Student: The target is a bacterial ATP-dependent DNA ligase, possibly just one domain of it. Its sequence is: MRGDWWKWKLDPLAVDAVLVYAQSGSGRRASLFTDYTFAVWHDGALVPFCKAYSGLTDAELAEVDRFVRAHTLERFGPVRAVTPELVFEIGFEGIARSRRHKSGVAVRFPRILRWRRDKQPEGADHLSALEVLLGA

The starting binder is a nanobody, numbered sequentially along its chain: QVQLVQSGGGLVQAGGSLRLSCAASVRILLLISMGWYRQAPGKQRELVADIPDFIGTNYADSGKGRFTISRDNAKNTVYLQMNRLKPEDTAVYYCHARLMRRGLEDAWGQGTQVTVSS

Computed backbone of the complex, before any changes:
Amino acid sequence: MRGDWWKWKLDPLAVDAVLVYAQSGSGRRASLFTDYTFAVWHDGALVPFCKAYSGLTDAELAEVDRFVRAHTLERFGPVRAVTPELVFEIGFEGIARSRRHKSGVAVRFPRILRWRRDKQPEGADHLSALEVLLGA
Amino acid sequence: QVQLVQSGGGLVQAGGSLRLSCAASVRILLLISMGWYRQAPGKQRELVADIPDFIGTNYADSGKGRFTISRDNAKNTVYLQMNRLKPEDTAVYYCHARLMRRGLEDAWGQGTQVTVSS
């Protein structure tokens, strides 16, 4: 069976998550929405758990920027809430309990591993996936 | 449906302080943002402060430096600490929250009167 030793070696710490907020970058990226907030499902609602800035190609950044501009649900100052349609695999180097974040977790060094164009937002992971990673 | 129950408010002299509280009927982790709006007589409702996760707090210029928004996740409660109140701060204050499912869903508190006398 493919992947058994991957499971045993374990734990690329990663989940599939939905883009929910975008903010313009700083400095040289100020013209593009490149600072992204990602969420997982819990009790039928999307719960933000991390913010990531890296992992997309320039072409992908431009495509996401066009999506953000076309699918803004609301503005919070410089930040846009976007229609929850785009799914990304988010990797991180560690996870711990956190009282500061509403999700109850904090992840270390999150980055976008890939754009999951093959997934609908309903196919993103749930908060329980993050809880499993905490328990490991 | 999300219900928001406000407390605090009342009459205070200029220069005084008040703390507004807003308790959510659901776990606060389900709310993508919470905040406060206010509406003075004859004016449109305006943002005072909000606290969307992972974005940092936003404050309207009228209260910046005097007002602080905070939350207690264990109590499902958000607070607005208002210091150095001015008569211009007189308004009905509304707690506001958003839930993200397939789009944004809004919830509003019942409103609380804040009156600042000179």

Where does it sit?

Tutor: On a surface of strands and loops that mixes hydrophobic and charged side chains. All structures and binding effects here are computed, with nothing measured.

Student: What happens with F54L and I55M, in CDR2?

Tutor: This candidate is predicted to bind worse. The binder's Phe54 touches the target's Thr37, Pro48, Phe49, Cys50 and His101, while leucine reaches only Thr37 and Pro48. Met55 keeps the target's Val79 but loses Tyr21. Reduced packing is a plausible cause, though neither change can be blamed alone.

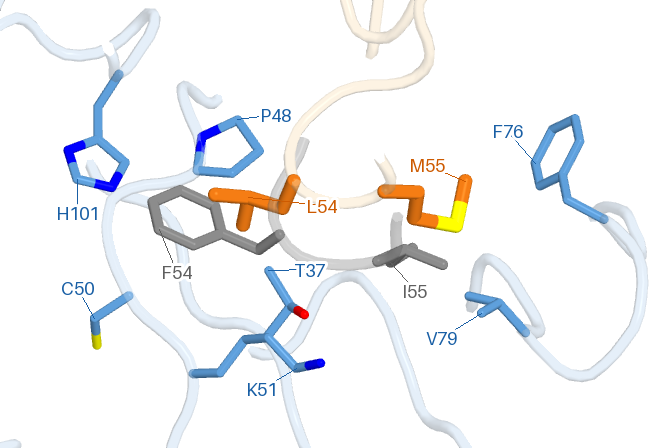
F54L and I55M near Thr37, Pro48 and Val79, with old side chains gray, new ones orange and target residues blue. In every panel, a dashed line is a polar contact in that particular model; a bond that most other predictions lack is treated as absent in the text.

Student: And S33T, in CDR1?

Tutor: Predicted binding is about the same. Serine only grazes the target's Tyr21, Phe76 and Lys102, and threonine makes no lasting contact, so there seems little to lose.

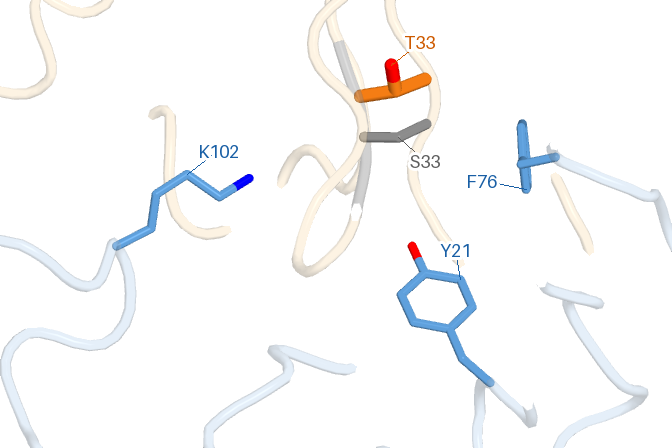
S33T beside the target's Tyr21, Phe76 and Lys102.

Student: What about G103I, in CDR3?

Tutor: It is predicted to diminish binding. Glycine skims the target's Leu73 and Pro84. Isoleucine finds no stable contact, and the binder's neighboring Leu104 loses the target's Glu74. A branched side chain may restrict a loop shape that glycine allows.

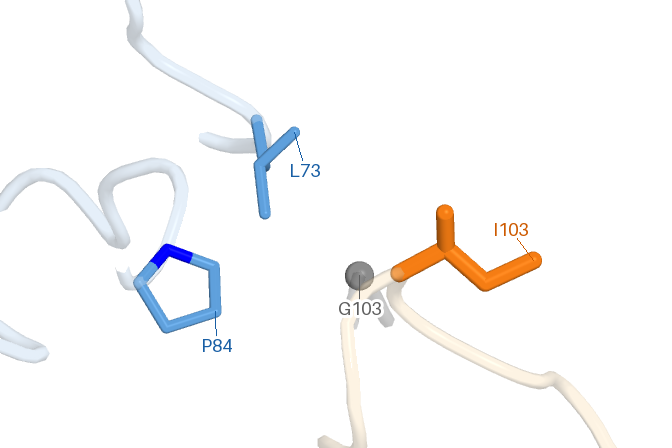
G103I with the target's Leu73 and Pro84.

Student: How does M100F, in the same loop, fare?

Tutor: It leaves predicted binding essentially unchanged. Both residues lie against the target's Val20, Leu46, Leu73 and Pro84, with a backbone hydrogen bond to Leu46. The ring also reaches the target's Tyr21, but the binder's Ile32 loses some packing, perhaps offsetting that gain.

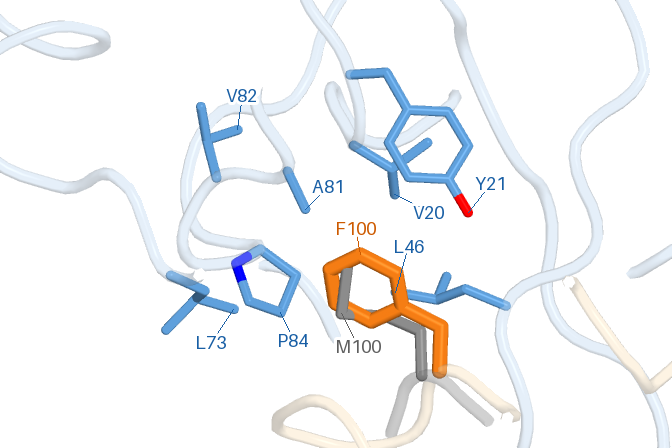
M100F among the target's Val20, Tyr21, Leu46, Leu73 and Pro84.

Student: And I32V, in CDR1?

Tutor: This candidate is predicted to bind about equally well, so the starting design remains the baseline. Valine keeps the target's Pro48 but gives up Val20 and Tyr21, including a backbone hydrogen bond. A smaller hydrophobic residue appears tolerable.

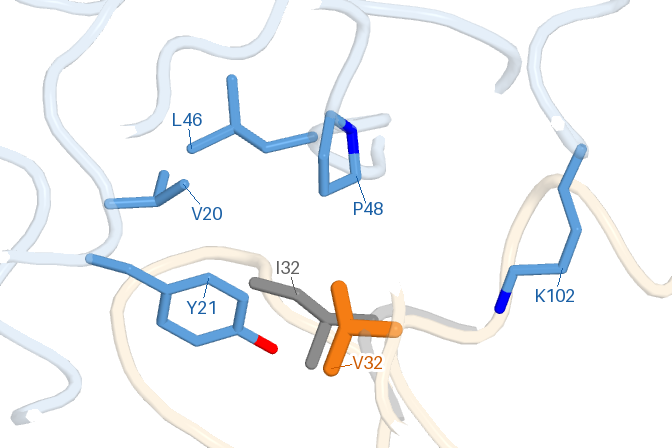
I32V near the target's Val20, Tyr21 and Pro48.

Student: What does R98L do in CDR3?

Tutor: It is predicted to boost binding and joins the baseline. Arginine touches the target's Phe76 and forms a salt bridge with Glu74, whereas leucine keeps only Phe76. Leucine may suit that aromatic ring better, since a salt bridge does not always repay the cost of pulling charges from water.

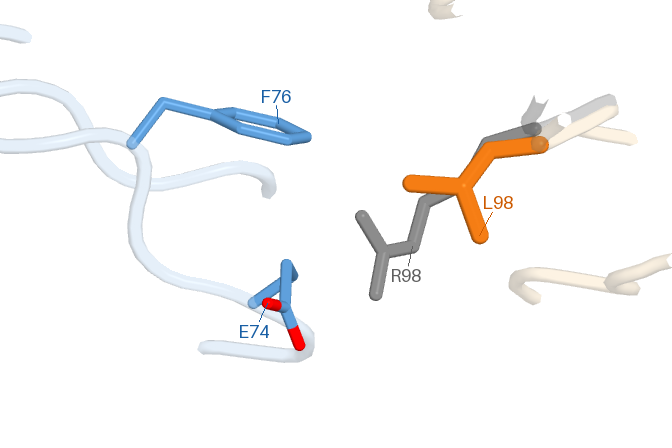
R98L beside the target's Glu74 and Phe76.

Student: What about I32E, in CDR1?

Tutor: Predicted binding is far worse. Isoleucine rests against the target's Tyr21 and Pro48, but with glutamate the binder cannot be placed reliably. Burying a charge on that largely nonpolar patch is probably costly.

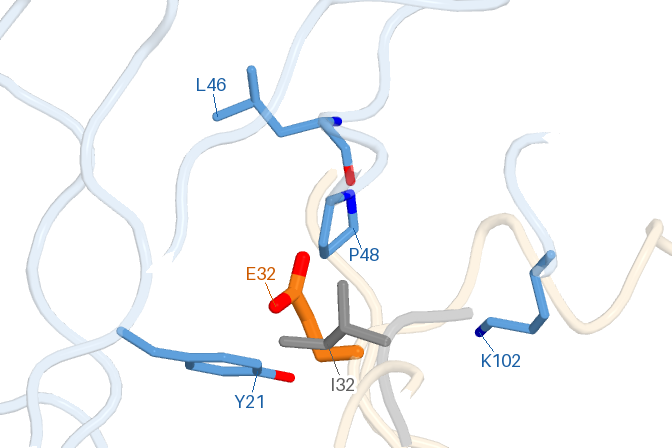
I32E laid onto the earlier design's pose, near the target's Tyr21 and Pro48.

Student: And D53T, in CDR2?

Tutor: That change is predicted to diminish binding sharply. The baseline's Asp53 touches the target's Pro48 and forms a salt bridge with Lys102. Threonine yields no dependable pose, suggesting that this charge pairing matters.

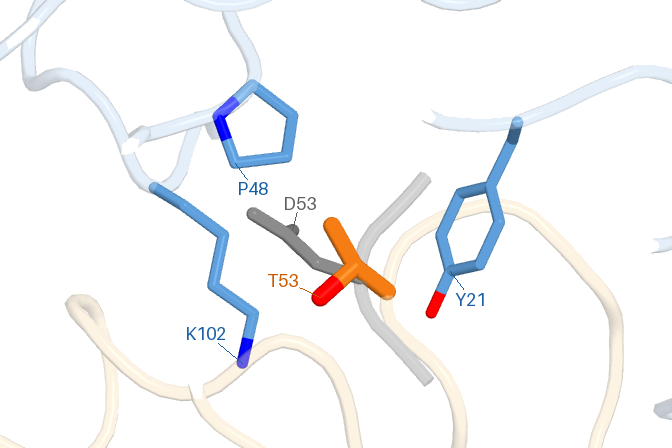
D53T with the target's Tyr21, Pro48 and Lys102.

Student: How about I32N in CDR1 with F54Y in CDR2?

Tutor: The candidate is predicted to bind worse. Asn32 hydrogen-bonds to the target's Tyr21 but lacks isoleucine's packing. Tyr54 retains the target's Thr37 and Lys51 while losing Pro48, Phe49, Cys50 and His101. Both changes add polarity, and either could be responsible.

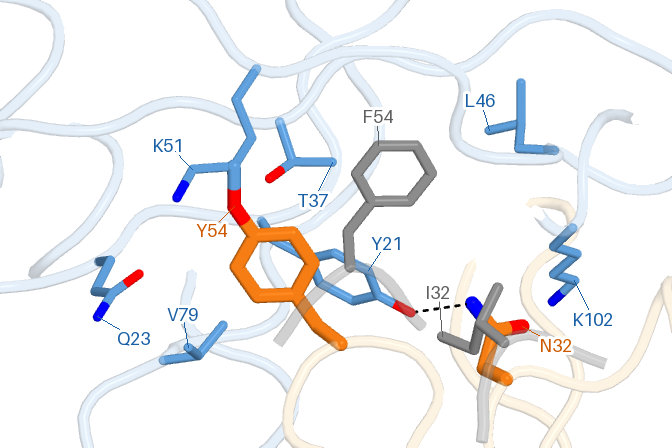
I32N and F54Y near the target's Tyr21, Thr37 and Lys51.

Student: What comes of L29F and L30S, in CDR1?

Tutor: Together they are predicted to diminish binding. Phe29 preserves leucine's contacts with the target's His42, Val47 and Lys102, but Ser30 loses the packing against His42 and Asp43. That points toward the small, polar serine, although its effect is not isolated.

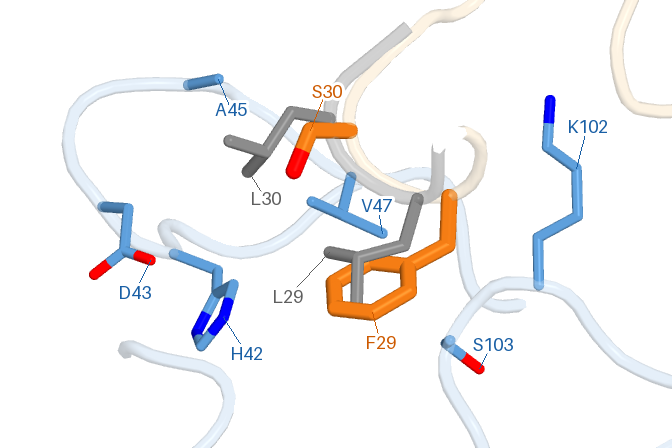
L29F and L30S beside the target's His42, Asp43, Val47 and Lys102.

Student: And I28L with L30A, in that loop?

Tutor: This candidate is predicted to bind much worse. Position 28 loses its backbone hydrogen bond to the target's Lys102, and Ala30 falls short of His42 and Asp43. The binder's Ile32 also loses contacts, so the pair may unsettle CDR1 more broadly.

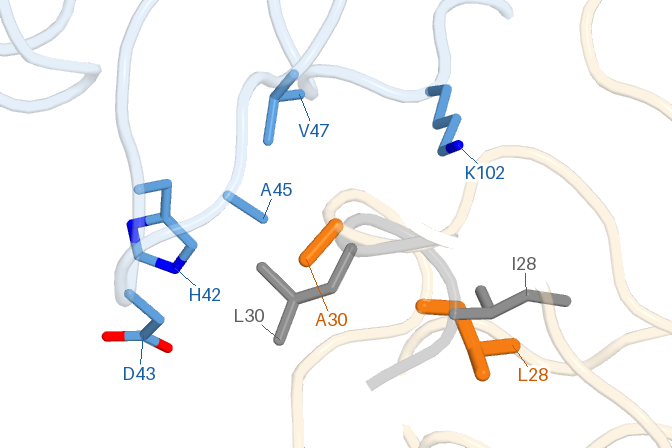
I28L and L30A near the target's His42, Asp43 and Lys102.

Student: What about L29P, also in CDR1?

Tutor: Worse binding is predicted. Proline merely brushes the target's Lys102, giving up leucine's hold on His42 and Val47, and the binder's Phe54 loses some packing too. Its short reach and constrained backbone may both contribute.

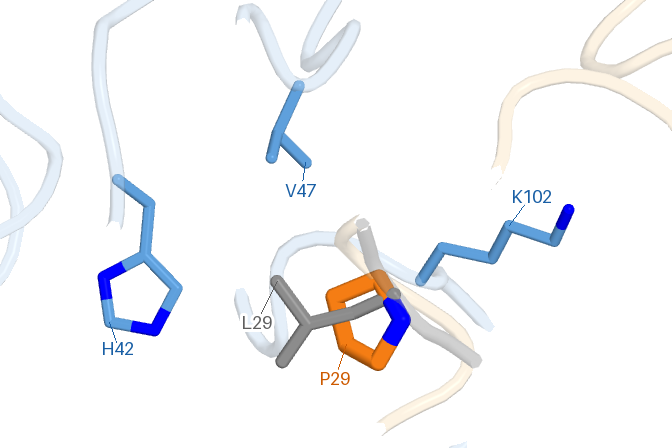
L29P with the target's His42, Val47 and Lys102.

Student: How do P52N and F54V fare in CDR2?

Tutor: They are predicted to boost binding, and both enter the baseline. Asn52 touches the target's Phe76, as proline does. Val54 leaves phenylalanine's patch around the target's Pro48 for Tyr21, Phe76 and Val79, and the binder's Ile32 trades Tyr21 for Phe76. The gain may come from regrouping around that ring, but neither change earns separate credit.

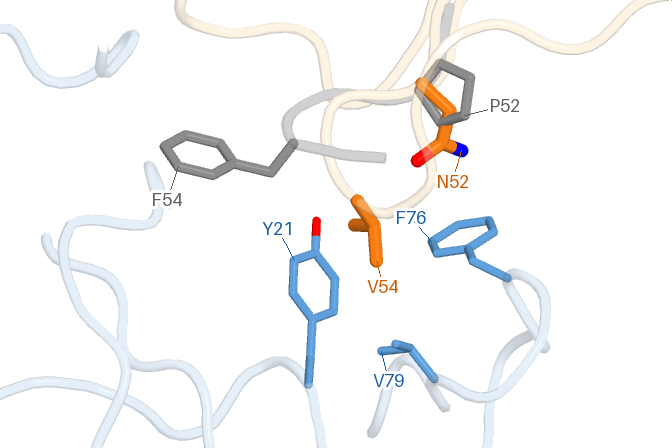
P52N and F54V by the target's Tyr21, Phe76 and Val79, with the old binder laid onto the new pose.

Student: And L31R, in CDR1?

Tutor: It is predicted to diminish binding greatly. Leu31 makes a backbone hydrogen bond to the target's Lys102, and with arginine no reliable pose emerges. Arginine could make that same bond, so repulsion from the lysine or a disturbed loop may be the cause.

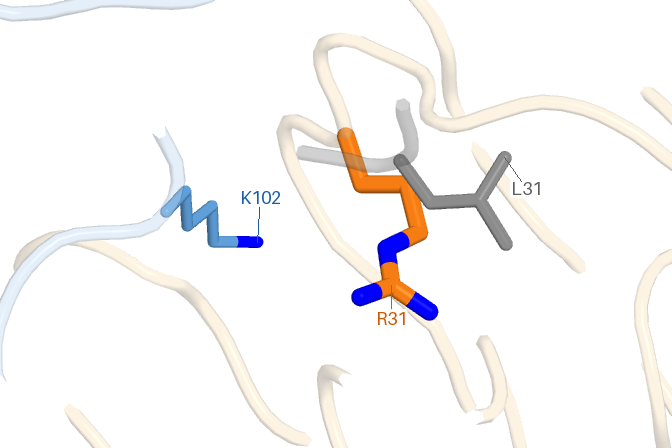
L31R beside the target's Lys102.

Student: What does T57I do in CDR2?

Tutor: This candidate is predicted to bind better and becomes the baseline. Neither residue touches the target consistently. The binder's Ile28 regains a backbone hydrogen bond to the target's Lys102, so the effect may be indirect, but local contacts do not explain it.

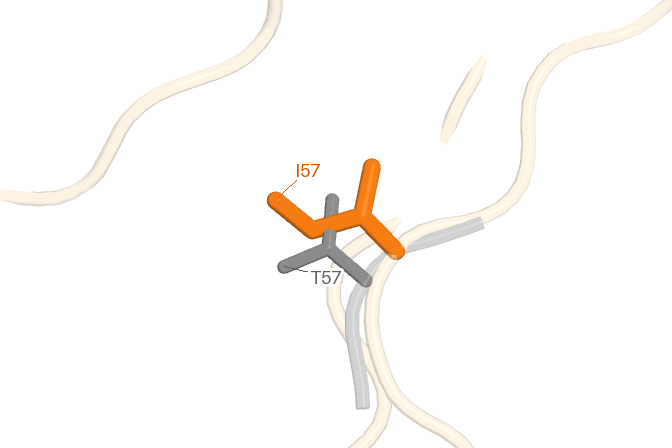
T57I, with no target residue close enough to be drawn.

Student: And L104S, in CDR3?

Tutor: Far worse binding is predicted. Leucine lies against the target's Leu73 and Glu74, while serine leaves the binder without a convincing placement. It is probably too small and polar to replace that packing.

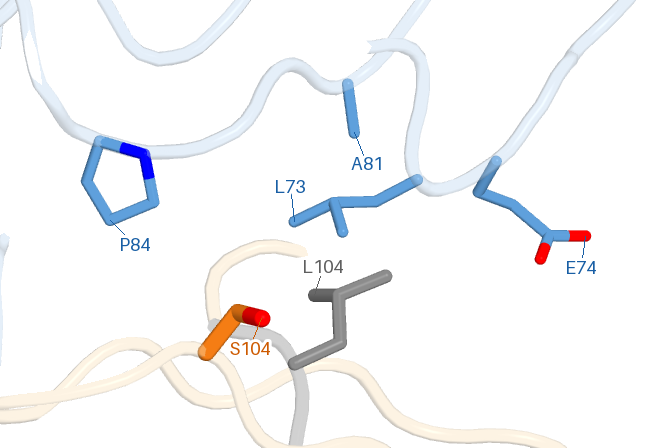
L104S near the target's Leu73 and Glu74.

Student: Which design is best overall?

Tutor: The one carrying P52N, F54V, T57I and R98L, which is predicted to bind far better than the start, with a confidently modelled interface. Its sequence is: QVQLVQSGGGLVQAGGSLRLSCAASVRILLLISMGWYRQAPGKQRELVADINDVIGINYADSGKGRFTISRDNAKNTVYLQMNRLKPEDTAVYYCHALLMRRGLEDAWGQGTQVTVSS

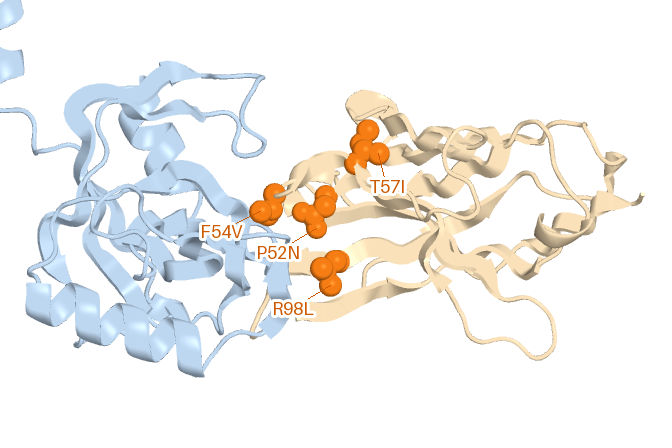
The whole final complex, with the target pale blue, the binder pale orange and the side chains of P52N, F54V, T57I and R98L as orange spheres.

Student: So what does this target want from a binder?

Tutor: The predictions favor mostly hydrophobic cover for the target's Phe76, supplied by the binder's Ile32, Val54, Ile55 and Leu98 alongside Asn52. For the target's Lys102, they favor an acidic partner at binder position 53 and backbone hydrogen bonds from Ile28 and Leu31.

The binder's Leu29 and Leu30 cover the target around His42 and Val47, while its Met100 and Leu104 meet the patch around Leu73. Isoleucine is favored at binder position 57, for unclear reasons. Valine at 32 and phenylalanine at 100 appear tolerable, at least in the starting design.

The predictions argue against charge at binder positions 31 and 32, losing the acid at 53, proline at 29, isoleucine at 103 and serine at 104. Shrinking Leu30 also looks unfavorable, though that evidence comes only from paired changes.